# Sequential replacements in an antibody Fv modelled against a glutaredoxin family protein

## The target, the starting design and the site

The target was a glutaredoxin family protein from a Dehalococcoidia bacterium, possibly one domain of a longer chain. Glutaredoxins are small proteins best known for thiol-disulfide exchange.

Target sequence: MTDPDVVVYTQPHCAACSQVEHFLESRGVPFTLYDVSQDVAALNEIVSRGYMGTPVTRVGDRWVAGFRRKELESLLHDR

Starting design, an antibody Fv with a heavy chain (HC) and a light chain (LC): VH: QVQLQQSGAELVRPGTSVKISCKASGYDFKRLIIGWVKQRPGHGLEWIGDISIRKNKANYNEKFKGKATLTADTSSSTAYMQLSSLTSEDSAVYFCATAYELKTYWGQGTTLTVSS VL: DIQMTQSSSSFSVSLGDRTTITCKASEDIEDDVAWFQQKPGNAPRLLISGAKYLETGVPSRFSGSGSGKDYTLSITSLQTEDVATYYCQQLFSLPYTFGGGTKLEIK

Predicted starting complex, target first:
């Protein structure tokens, strides 16, 4: 039906990952989680793009490393 | 799109409990967070707490711990707020609310009157 | 808890005038502010999210601004249907507190 519009690459025991998830949930924004510790394709996706860790969030075709509240807010509203 | 339908007005006696329902439709209920808000005349809006349906986990304003209990039933797509040990201070309009795609949706409100 | 203060509880303005409603947070809330309009007998209606993002379907005479602790809701060219109570809410940290409300009346 539809591609995921918002994707979060996450891993266990990642406080910043939890912050991104909460930020999206509180705004009612649907998202797909990929746990890079359990999904080698997901890990390769972010590594191949030069990201060194989690969280990494994709909003449409835009990518955000870390928990960057204002950037995430802007990207969600620009969708 | 998302709609929240609350249960009807309640007239109850002090010292009793009441359970207010908030039925959601128009989206996957399990993805919602349902918030609850109290409004007394002259006191504005007070955030009571919310419940993450997916996590089955509630967060409470400390002021309402022990007063309010938030639960949900996914089979009926309904969130509940139970208010216990009712006093006249609990007389208010209570709203449920949720967010979907950056928009906020509100129930119509439930008026609770605790007669002394 | 973060306190949200709306210093004016009410005021009257003339039709067509510009007015502003202010909301002050007790600490920096990083623009995580929503503004709501409420008319008697109705649930609140979202006007502005993220301090400045106008909700779809809200007239463009409404706008939001501010940063840090200080936020404003502006209404230009005030209309009769704008008579309501306006609330700010911070969504930065639990509990997600509201301001006390500002009732807007027309002279």
């Amino acid at each position: 039906m539809t591609d995921p519009d918002v994707v979060v690459y996450t891993q266990p025991h990642c406080a910043a990952c939890s912050q991104v998830e909460h930020f999206l949930e509180s705004r009612g924004v649907p998202f797909t989680l990929y746990d890079v510790s359990q999904d080698v394709a997901a890990l390769n996706e972010i590594v191949s793009r030069g990201y060194m860790g989690t969280p990494v969030t994709r909003v449409g075709d835009r990518w955000v490393a870390g928990f960057r509240r204002k950037e995430l807010e802007s990207l969600l509203h620009d969708r | 799109q998302v709609q929240l339908q609350q249960s009807g007005a309640e007239l109850v006696r002090p010292g009793t409990s009441v359970k207010i329902s908030c039925k959601a439709s128009g989206y996957d209920f399990k993805r919602l967070i349902i918030g609850w808000v109290k409004q007394r005349p002259g006191h504005g809006l007070e955030w009571i707490g919310d419940i993450s349906i997916r996590k089955n986990k509630a967060n409470y304003n400390e002021k309402f711990k022990g007063k309010a209990t938030l639960t949900a039933d996914t089979s009926s797509s309904t969130a509940y707020m139970q208010l216990s040990s009712l006093t006249s201070e609990d007389s208010a309009v209570y709203f449920c609310a949720t967010a979907y795609e950056l928009k906020t949706y509100w129930g119509q409100g439930t008026t609770l009157t605790v007669s002394s | 808890d973060i306190q949200m203060t709306q210093s004016s509880s009410s005021f009257s303005v003339s039709l067509g005038d510009r007015t502003t409603i202010t909301c002050k947070a007790s600490e920096d809330i990083e623009d995580d502010v929503a503004w709501f309009q409420q008319k008697p007998g109705n649930a609140p209606r979202l006007l502005i999210s993220g301090a400045k993002y106008l909700e779809t379907g809200v007239p463009s005479r409404f706008s939001g601004s501010g940063s840090g602790k200080d936020y404003t809701l502006s209404i230009t060219s005030l209309q009769t249907e704008d008579v309501a109570t306006y609330y700010c809410q911070q969504l930065f940290s639990l509990p997600y507190t509201f301001g006390g409300g500002t009732k807007l009346e027309i002279k």

Every structure and every outcome below is a model's computed view of the interface; nothing was measured in a laboratory. Residues are numbered sequentially along each chain as shown, not by an antibody scheme.

The modelled site combined two helical stretches of the target with the loop that follows the first. It was rich in charge: Glu21 and Glu25 were acidic, Arg27, Arg69 and Lys70 basic, and Glu73 acidic again. Between them lay a less polar patch formed by Val29, Pro30 and Leu76, with His77 beside it.

In the starting design, HC Leu102 in CDR-H3 rested against the target's Arg27, Val29, Leu76 and His77, and its backbone hydrogen-bonded to that of Arg27. HC Glu101 made a similar backbone bond to Gly28. HC Arg54 and Lys55 in CDR-H2 formed salt bridges with Glu25. On the light chain, the acidic CDR-L1 residues Glu30, Asp31 and Asp32 faced Arg69, Lys70 and Arg27, while Tyr53 lay against Glu73 and His77. Each step below was made from the working design, meaning the best design up to that point.

## Step 1: HC leucine 102 to glutamate

The first replacement exchanged a nonpolar side chain in CDR-H3 for an acidic one. It ranked far worse than the working design and was not kept. Leu102 had touched the target's Arg27, Val29, Leu76 and His77; Glu102 kept the backbone bond to Arg27 but packed only against Val29. HC Glu101 also lost its salt bridge with the target's Arg79. A likely reason is that a charged side chain was poorly suited to the nonpolar surface that leucine had covered.

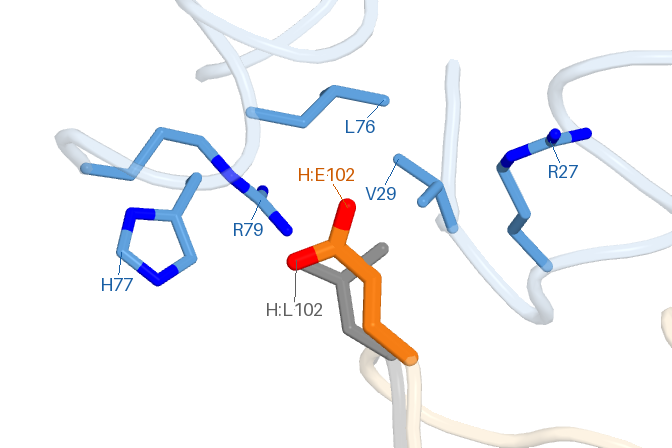
HC leucine 102 to glutamate, with the old side chain in gray, the new one in orange and the target's Arg27, Val29, Leu76, His77 and Arg79 in blue. These views use one predicted model apiece and draw its polar contacts as dashes; the discussion ignores those that don't recur across predictions.

## Step 2: HC tyrosine 100 to threonine and HC leucine 102 to tryptophan

Two CDR-H3 residues were replaced together, one becoming smaller and the other larger. The pair scored far below the working design, which stayed unchanged. Before the step, Tyr100 had packed against the target's Pro30 and Leu102 had covered the patch around Val29 and Leu76. Afterwards the model could not place either new residue with confidence. Tryptophan may have been too bulky for leucine's place, but the pair does not separate its effect from that of threonine.

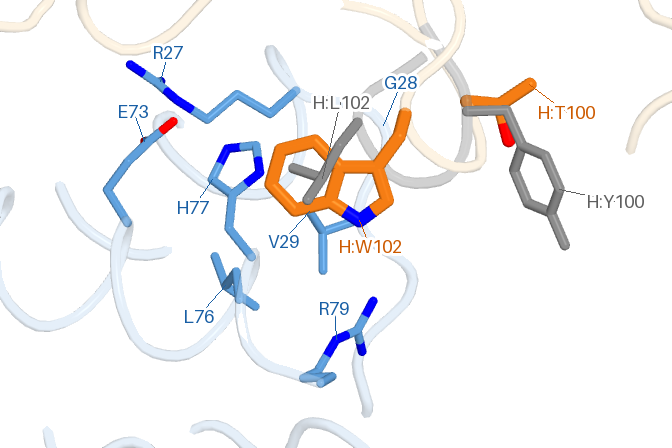
HC tyrosine 100 to threonine and leucine 102 to tryptophan, near the target's Arg27, Val29, Pro30's neighbor Gly28, Leu76 and His77.

## Step 3: HC leucine 102 to aspartate and LC tyrosine 96 to histidine

This step joined a shorter acidic residue in CDR-H3 to a change of ring in CDR-L3. Together they were predicted to diminish binding greatly, and neither was carried forward. LC Tyr96 had hydrogen-bonded to the target's His22, and HC Leu102 had made its usual nonpolar contacts. Neither successor was positioned reliably. The acidic charge at HC 102 may again have been unwelcome, though the share due to LC His96 is unknown.

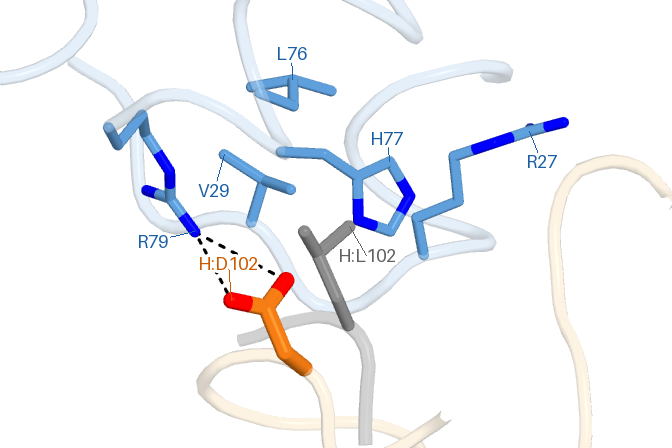
HC leucine 102 to aspartate, near the target's Arg27, Val29, Leu76, His77 and Arg79.

## Step 4: HC tyrosine 27 to lysine, HC arginine 54 to leucine and HC leucine 102 to phenylalanine

Three heavy-chain loops were altered at once. The modelled interaction became far weaker, and the working design was retained. Tyr27 in CDR-H1 had only grazed the target's Pro30, whereas Arg54 in CDR-H2 had held a salt bridge with Glu25, and Leu102 had packed in the center. All three new residues lacked a dependable placement. Leucine at 54 could not replace arginine's charge, which may have contributed, but the step isolates no single cause.

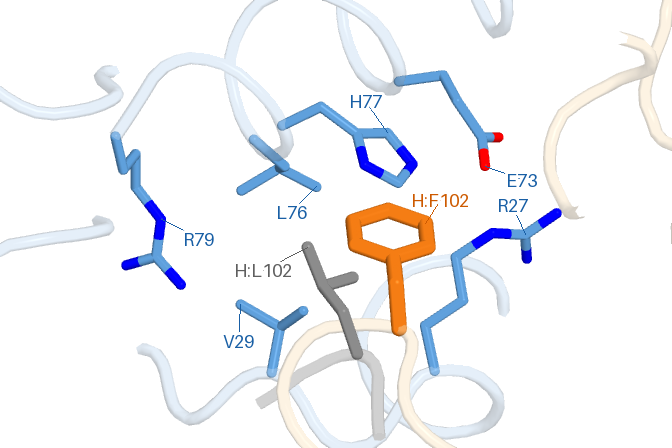
HC leucine 102 to phenylalanine, near the target's Arg27, Val29, Glu73, Leu76 and His77.

## Step 5: HC tyrosine 100 to lysine, LC glutamate 30 to tyrosine and LC glycine 50 to leucine

The next set spanned CDR-H3, CDR-L1 and CDR-L2. It was computed to be strongly unfavorable, so none of it was kept. HC Lys100 left the target's Pro30 and made only faint contact with Arg27 and Gly28. LC Tyr30 gave up the salt bridge that Glu30 had formed with Arg69, while LC Leu50 gained packing against Glu73. New hydrogen bonds from HC Asp50 to His22 and from HC Ser52 to Glu25 did not offset the result. The lost acidic charge opposite Arg69 is a possible contributor, not an isolated one.

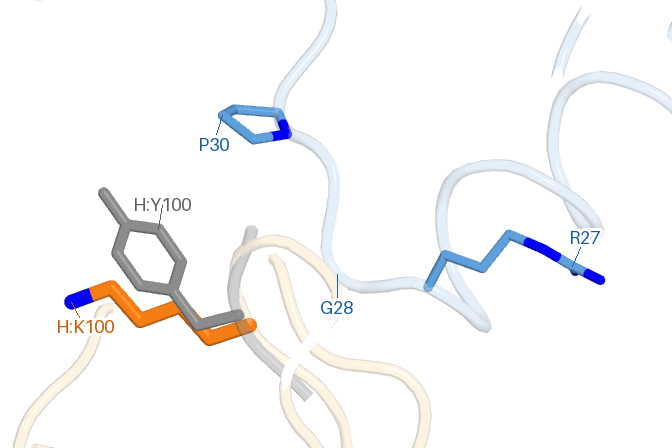
HC tyrosine 100 to lysine, near the target's Arg27, Gly28 and Pro30.

## Step 6: HC tyrosine 27 to histidine

Here a single CDR-H1 residue at the margin of the site was exchanged for another ring, smaller and more polar. The design ranked level with the working design, which was left as it was. Tyr27 had made slight contact with the target's Pro30, and His27 made none that lasted. With so little contact at the outset, there was probably little to lose.

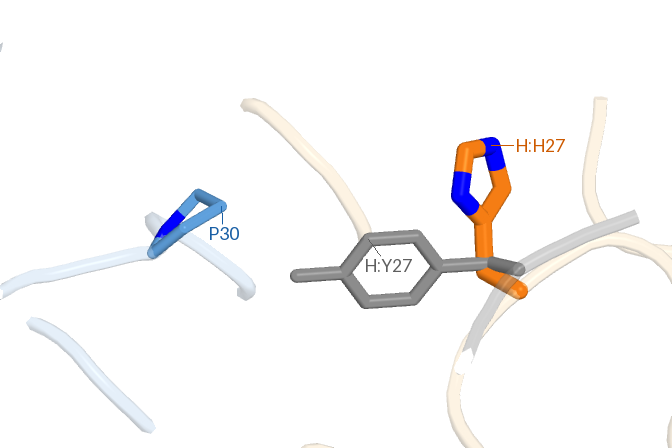
HC tyrosine 27 to histidine, beside the target's Pro30.

## Step 7: HC tyrosine 100 to aspartate

This replacement tested HC position 100 alone, putting a small acidic residue where an aromatic one had been. The score was essentially unchanged, and the replacement was not adopted. Packing against the target's Pro30 disappeared, leaving light contact with Arg27 and Gly28. The tyrosine's contact with Pro30 therefore seems to have counted for little in the prediction.

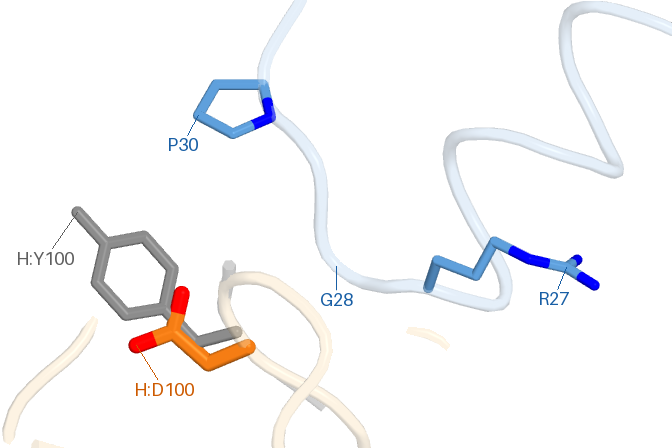
HC tyrosine 100 to aspartate, near the target's Arg27, Gly28 and Pro30.

## Step 8: HC isoleucine 33 to tyrosine, HC alanine 99 to leucine and LC aspartate 32 to tryptophan

Three larger side chains were introduced, in CDR-H1, CDR-H3 and CDR-L1. The set ranked far worse and was dropped. HC Ile33 had packed against the target's Glu25, HC Ala99 against Arg27, and LC Asp32 had bridged Arg27 and Arg69 while lying near the like-charged Glu73. None of the three newcomers was placed with any certainty. Added bulk may have disturbed the fit, but the three effects cannot be told apart.

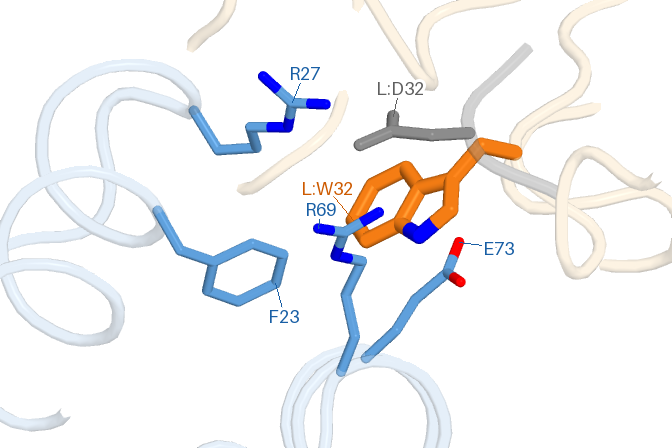
LC aspartate 32 to tryptophan, near the target's Phe23, Arg27, Arg69 and Glu73.

## Step 9: LC glycine 50 to arginine

A long, basic side chain took the place of glycine in CDR-L2. The replacement scored below the working design and was not kept. This was so even though Gly50 had barely met the target's Glu73, whereas Arg50 formed a salt bridge with it, hydrogen-bonded to its backbone and also packed against His77. Elsewhere, LC Asp31 lost its salt bridge with Lys70, while several heavy-chain contacts were gained. The contacts do not explain the lower rank.

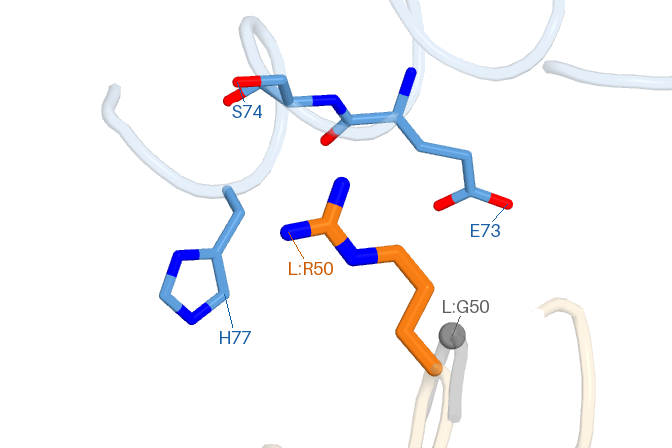
LC glycine 50 to arginine, near the target's Glu73, Ser74 and His77.

## Step 10: HC tyrosine 27 to glycine and HC leucine 102 to phenylalanine

Phenylalanine was tried again at HC 102, now with glycine at HC 27. The pair was predicted to diminish binding, and the working design stood. Phe102 packed only against the target's Val29, losing leucine's contacts with Arg27, Leu76 and His77 as well as the backbone bond to Arg27. Gly27 had no steady contact. The larger aromatic ring was probably a poorer match for the patch than leucine, although the pairing leaves some doubt.

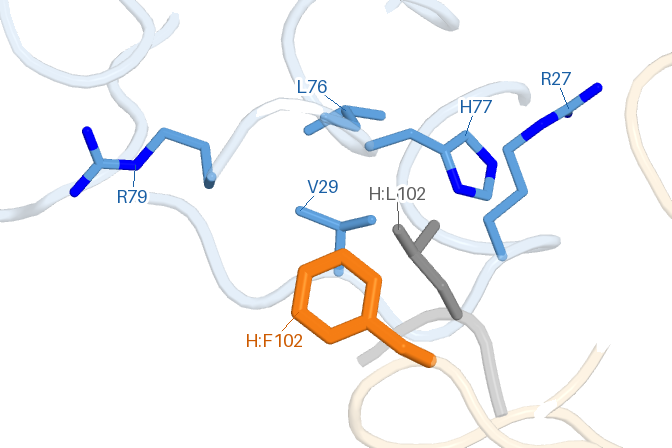
HC leucine 102 to phenylalanine, near the target's Arg27, Val29, Leu76, His77 and Arg79.

## Step 11: LC glutamate 30 to threonine and LC phenylalanine 92 to glutamine

Both replacements fell on light-chain residues that met the target's Arg69. Together they ranked worse, and neither was carried forward. Glu30 in CDR-L1 had packed against Arg69 and formed a salt bridge with it, and Phe92 in CDR-L3 had packed against the same residue. Thr30 and Gln92 managed only light contact. The loss of one acidic and one aromatic partner may explain the result jointly.

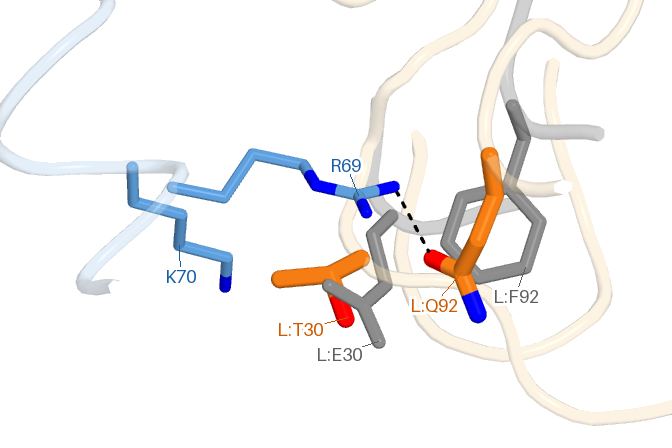
LC glutamate 30 to threonine and phenylalanine 92 to glutamine, near the target's Arg69 and Lys70.

## Step 12: HC lysine 55 to tyrosine, HC glutamate 101 to aspartate and HC leucine 102 to asparagine

This set changed one CDR-H2 residue and two neighbors in CDR-H3. The modelled interaction became much weaker, and all three replacements were set aside. Lys55 had bridged the target's Glu25, Glu101 had bonded to Gly28 through its backbone and bridged Arg79, and Leu102 had filled the central patch. The model gave no trustworthy position for any replacement. Polar asparagine may have suited that patch poorly, but its effect was not isolated.

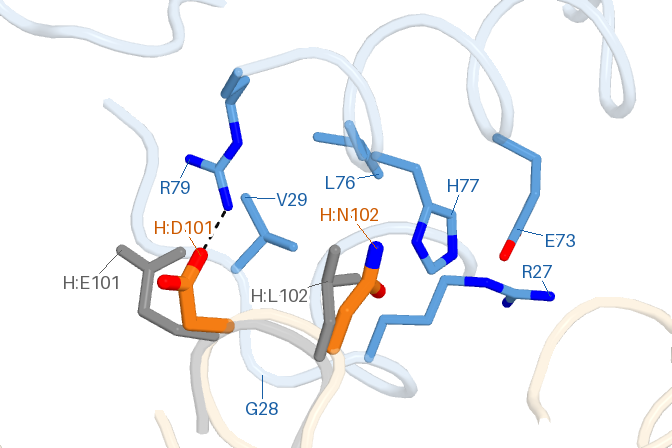
HC glutamate 101 to aspartate and leucine 102 to asparagine, near the target's Arg27, Gly28, Val29, Leu76 and Arg79.

## Step 13: HC arginine 31 to alanine

A long basic residue in CDR-H1 was cut back to a small nonpolar one. The change was computed to be neutral, and the working design kept its arginine. Arg31 had only brushed the target's Phe31, and Ala31 had no lasting contact. The shortened side chain probably cost little because so little contact was there to remove.

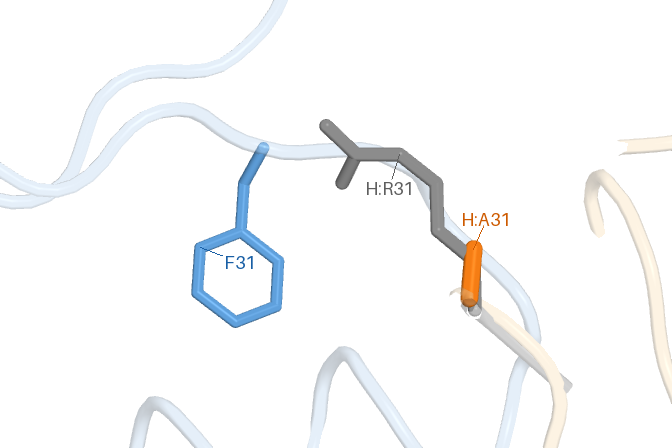
HC arginine 31 to alanine, beside the target's Phe31.

## Step 14: HC isoleucine 33 to lysine, LC glutamate 30 to glutamine and LC aspartate 32 to tyrosine

This combination added a positive charge in CDR-H1 and removed two negative ones from CDR-L1. It scored below the working design and was rejected. HC Lys33 gained a salt bridge with the target's Glu25, and LC Tyr32 packed against His22, Phe23, Ser26 and Arg69. In exchange, the salt bridges from LC Glu30 and Asp32 to the target's arginines were gone, and LC Phe92 no longer packed against Arg69. Less negative charge facing a basic area is a plausible reason, shared among the three.

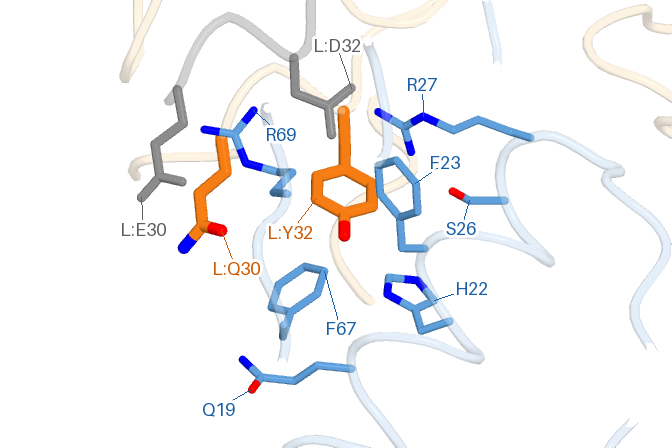
LC glutamate 30 to glutamine and aspartate 32 to tyrosine, near the target's His22, Phe23, Ser26, Arg27 and Arg69.

## Step 15: HC leucine 32 to methionine and LC leucine 91 to glycine

Two leucines with no steady target contact were replaced, one in CDR-H1 and one in CDR-L3. The pair ranked better, and both replacements entered the working design. HC Met32 still made no steady contact, and LC Gly91 only skimmed the target's Arg69. Elsewhere, HC Lys55 gained a salt bridge with Glu21, while LC Asp31 packed against Lys70 but lost its salt bridge with it. These mixed changes do not account for the gain, nor do they show which replacement mattered.

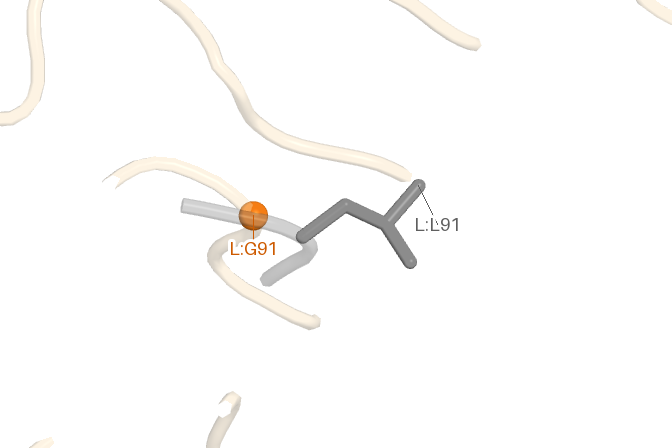
LC leucine 91 to glycine, with no target residue close enough to be drawn.

## Step 16: HC glutamate 101 to glutamine, LC glutamate 55 to glutamine and LC phenylalanine 92 to tyrosine

Two acidic residues became their neutral amide counterparts, and one aromatic residue gained a hydroxyl group. The set was predicted to boost binding, and all three replacements were carried forward. HC Gln101 kept the backbone bond to the target's Gly28 but lost the packing on Pro30 and the salt bridge with Arg79. LC Gln55, in CDR-L2, touched His77 lightly. LC Tyr92 preserved both the packing against Arg69 and the backbone hydrogen bond to it. Keeping an aromatic ring at LC 92 may have helped to hold that contact, but the gain belongs to the set.

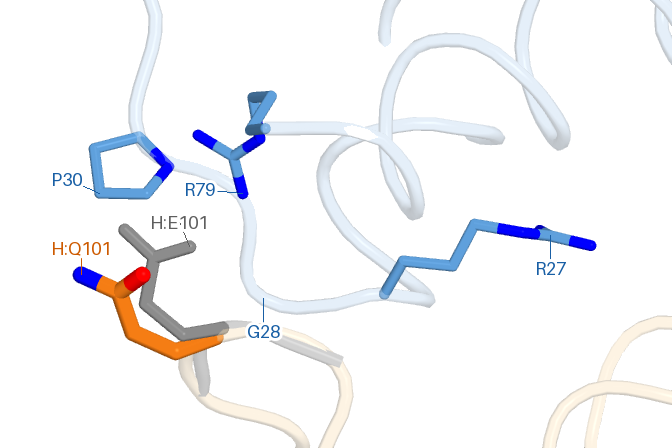
HC glutamate 101 to glutamine, near the target's Arg27, Gly28, Pro30 and Arg79.

## Step 17: HC isoleucine 33 to leucine

The CDR-H1 residue was replaced by its isomer, equally nonpolar but differently branched. This single replacement scored above the working design and was adopted. Ile33 had packed against the target's Glu25; Leu33 kept that contact and added His22. The altered side-chain shape probably allowed the wider contact without adding charge or bulk.

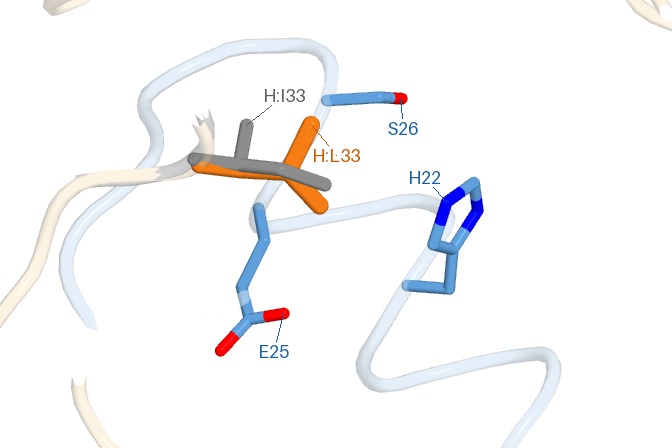
HC isoleucine 33 to leucine, near the target's His22, Glu25 and Ser26.

## The resulting design

The working design after this step was the best overall and ranked far better than the starting design. It carried HC Met32, Leu33 and Gln101, together with LC Gln55, Gly91 and Tyr92.

Final design: VH: QVQLQQSGAELVRPGTSVKISCKASGYDFKRMLIGWVKQRPGHGLEWIGDISIRKNKANYNEKFKGKATLTADTSSSTAYMQLSSLTSEDSAVYFCATAYQLKTYWGQGTTLTVSS VL: DIQMTQSSSSFSVSLGDRTTITCKASEDIEDDVAWFQQKPGNAPRLLISGAKYLQTGVPSRFSGSGSGKDYTLSITSLQTEDVATYYCQQGYSLPYTFGGGTKLEIK

Its interface was modelled with confidence. HC Leu102 retained its central packing and backbone bond, HC Leu33 covered the target's His22 and Glu25, and HC Lys55 bridged Glu21. LC Asp31 and Asp32 formed salt bridges with Lys70 and with Arg27 and Arg69.

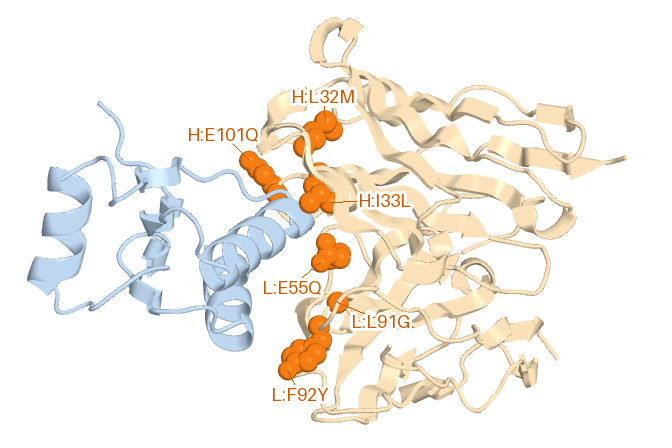
The whole final complex, with the target in pale blue, the binder in pale orange and the side chains that differ from the start as orange spheres.

## What this target wants from a binder

The predictions favored a nonpolar, leucine-sized side chain at HC 102, facing the target's Arg27, Val29, Leu76 and His77. Glutamate alone was strongly unfavorable there. Aspartate, asparagine, phenylalanine and tryptophan also appeared only in sets that ranked worse, though their separate effects remain uncertain. At HC 33, leucine was favored on its own, while tyrosine and lysine occurred in unfavorable combinations.

On the light chain, the predictions were consistent with keeping acidic residues at positions 30 and 32, opposite the basic Arg27 and Arg69. Every set that replaced either one ranked worse, but neither was tested alone. Asp31, never replaced, faced Lys70. An aromatic residue at LC 92 seemed suitable against Arg69: tyrosine belonged to a favorable set and glutamine to an unfavorable one. Glutamine at HC 101 was likewise compatible with a better rank, but only in company.

The predictions gave little weight to the outer contacts of HC 27, 31 and 100, where histidine, alanine and aspartate, each tested alone, were close to neutral. They also advised against arginine at LC 50, despite its added salt bridge. New contacts alone were therefore an unreliable guide; the computed preference was to protect the nonpolar center and the charge pairing around it, and to test combined replacements singly before assigning credit.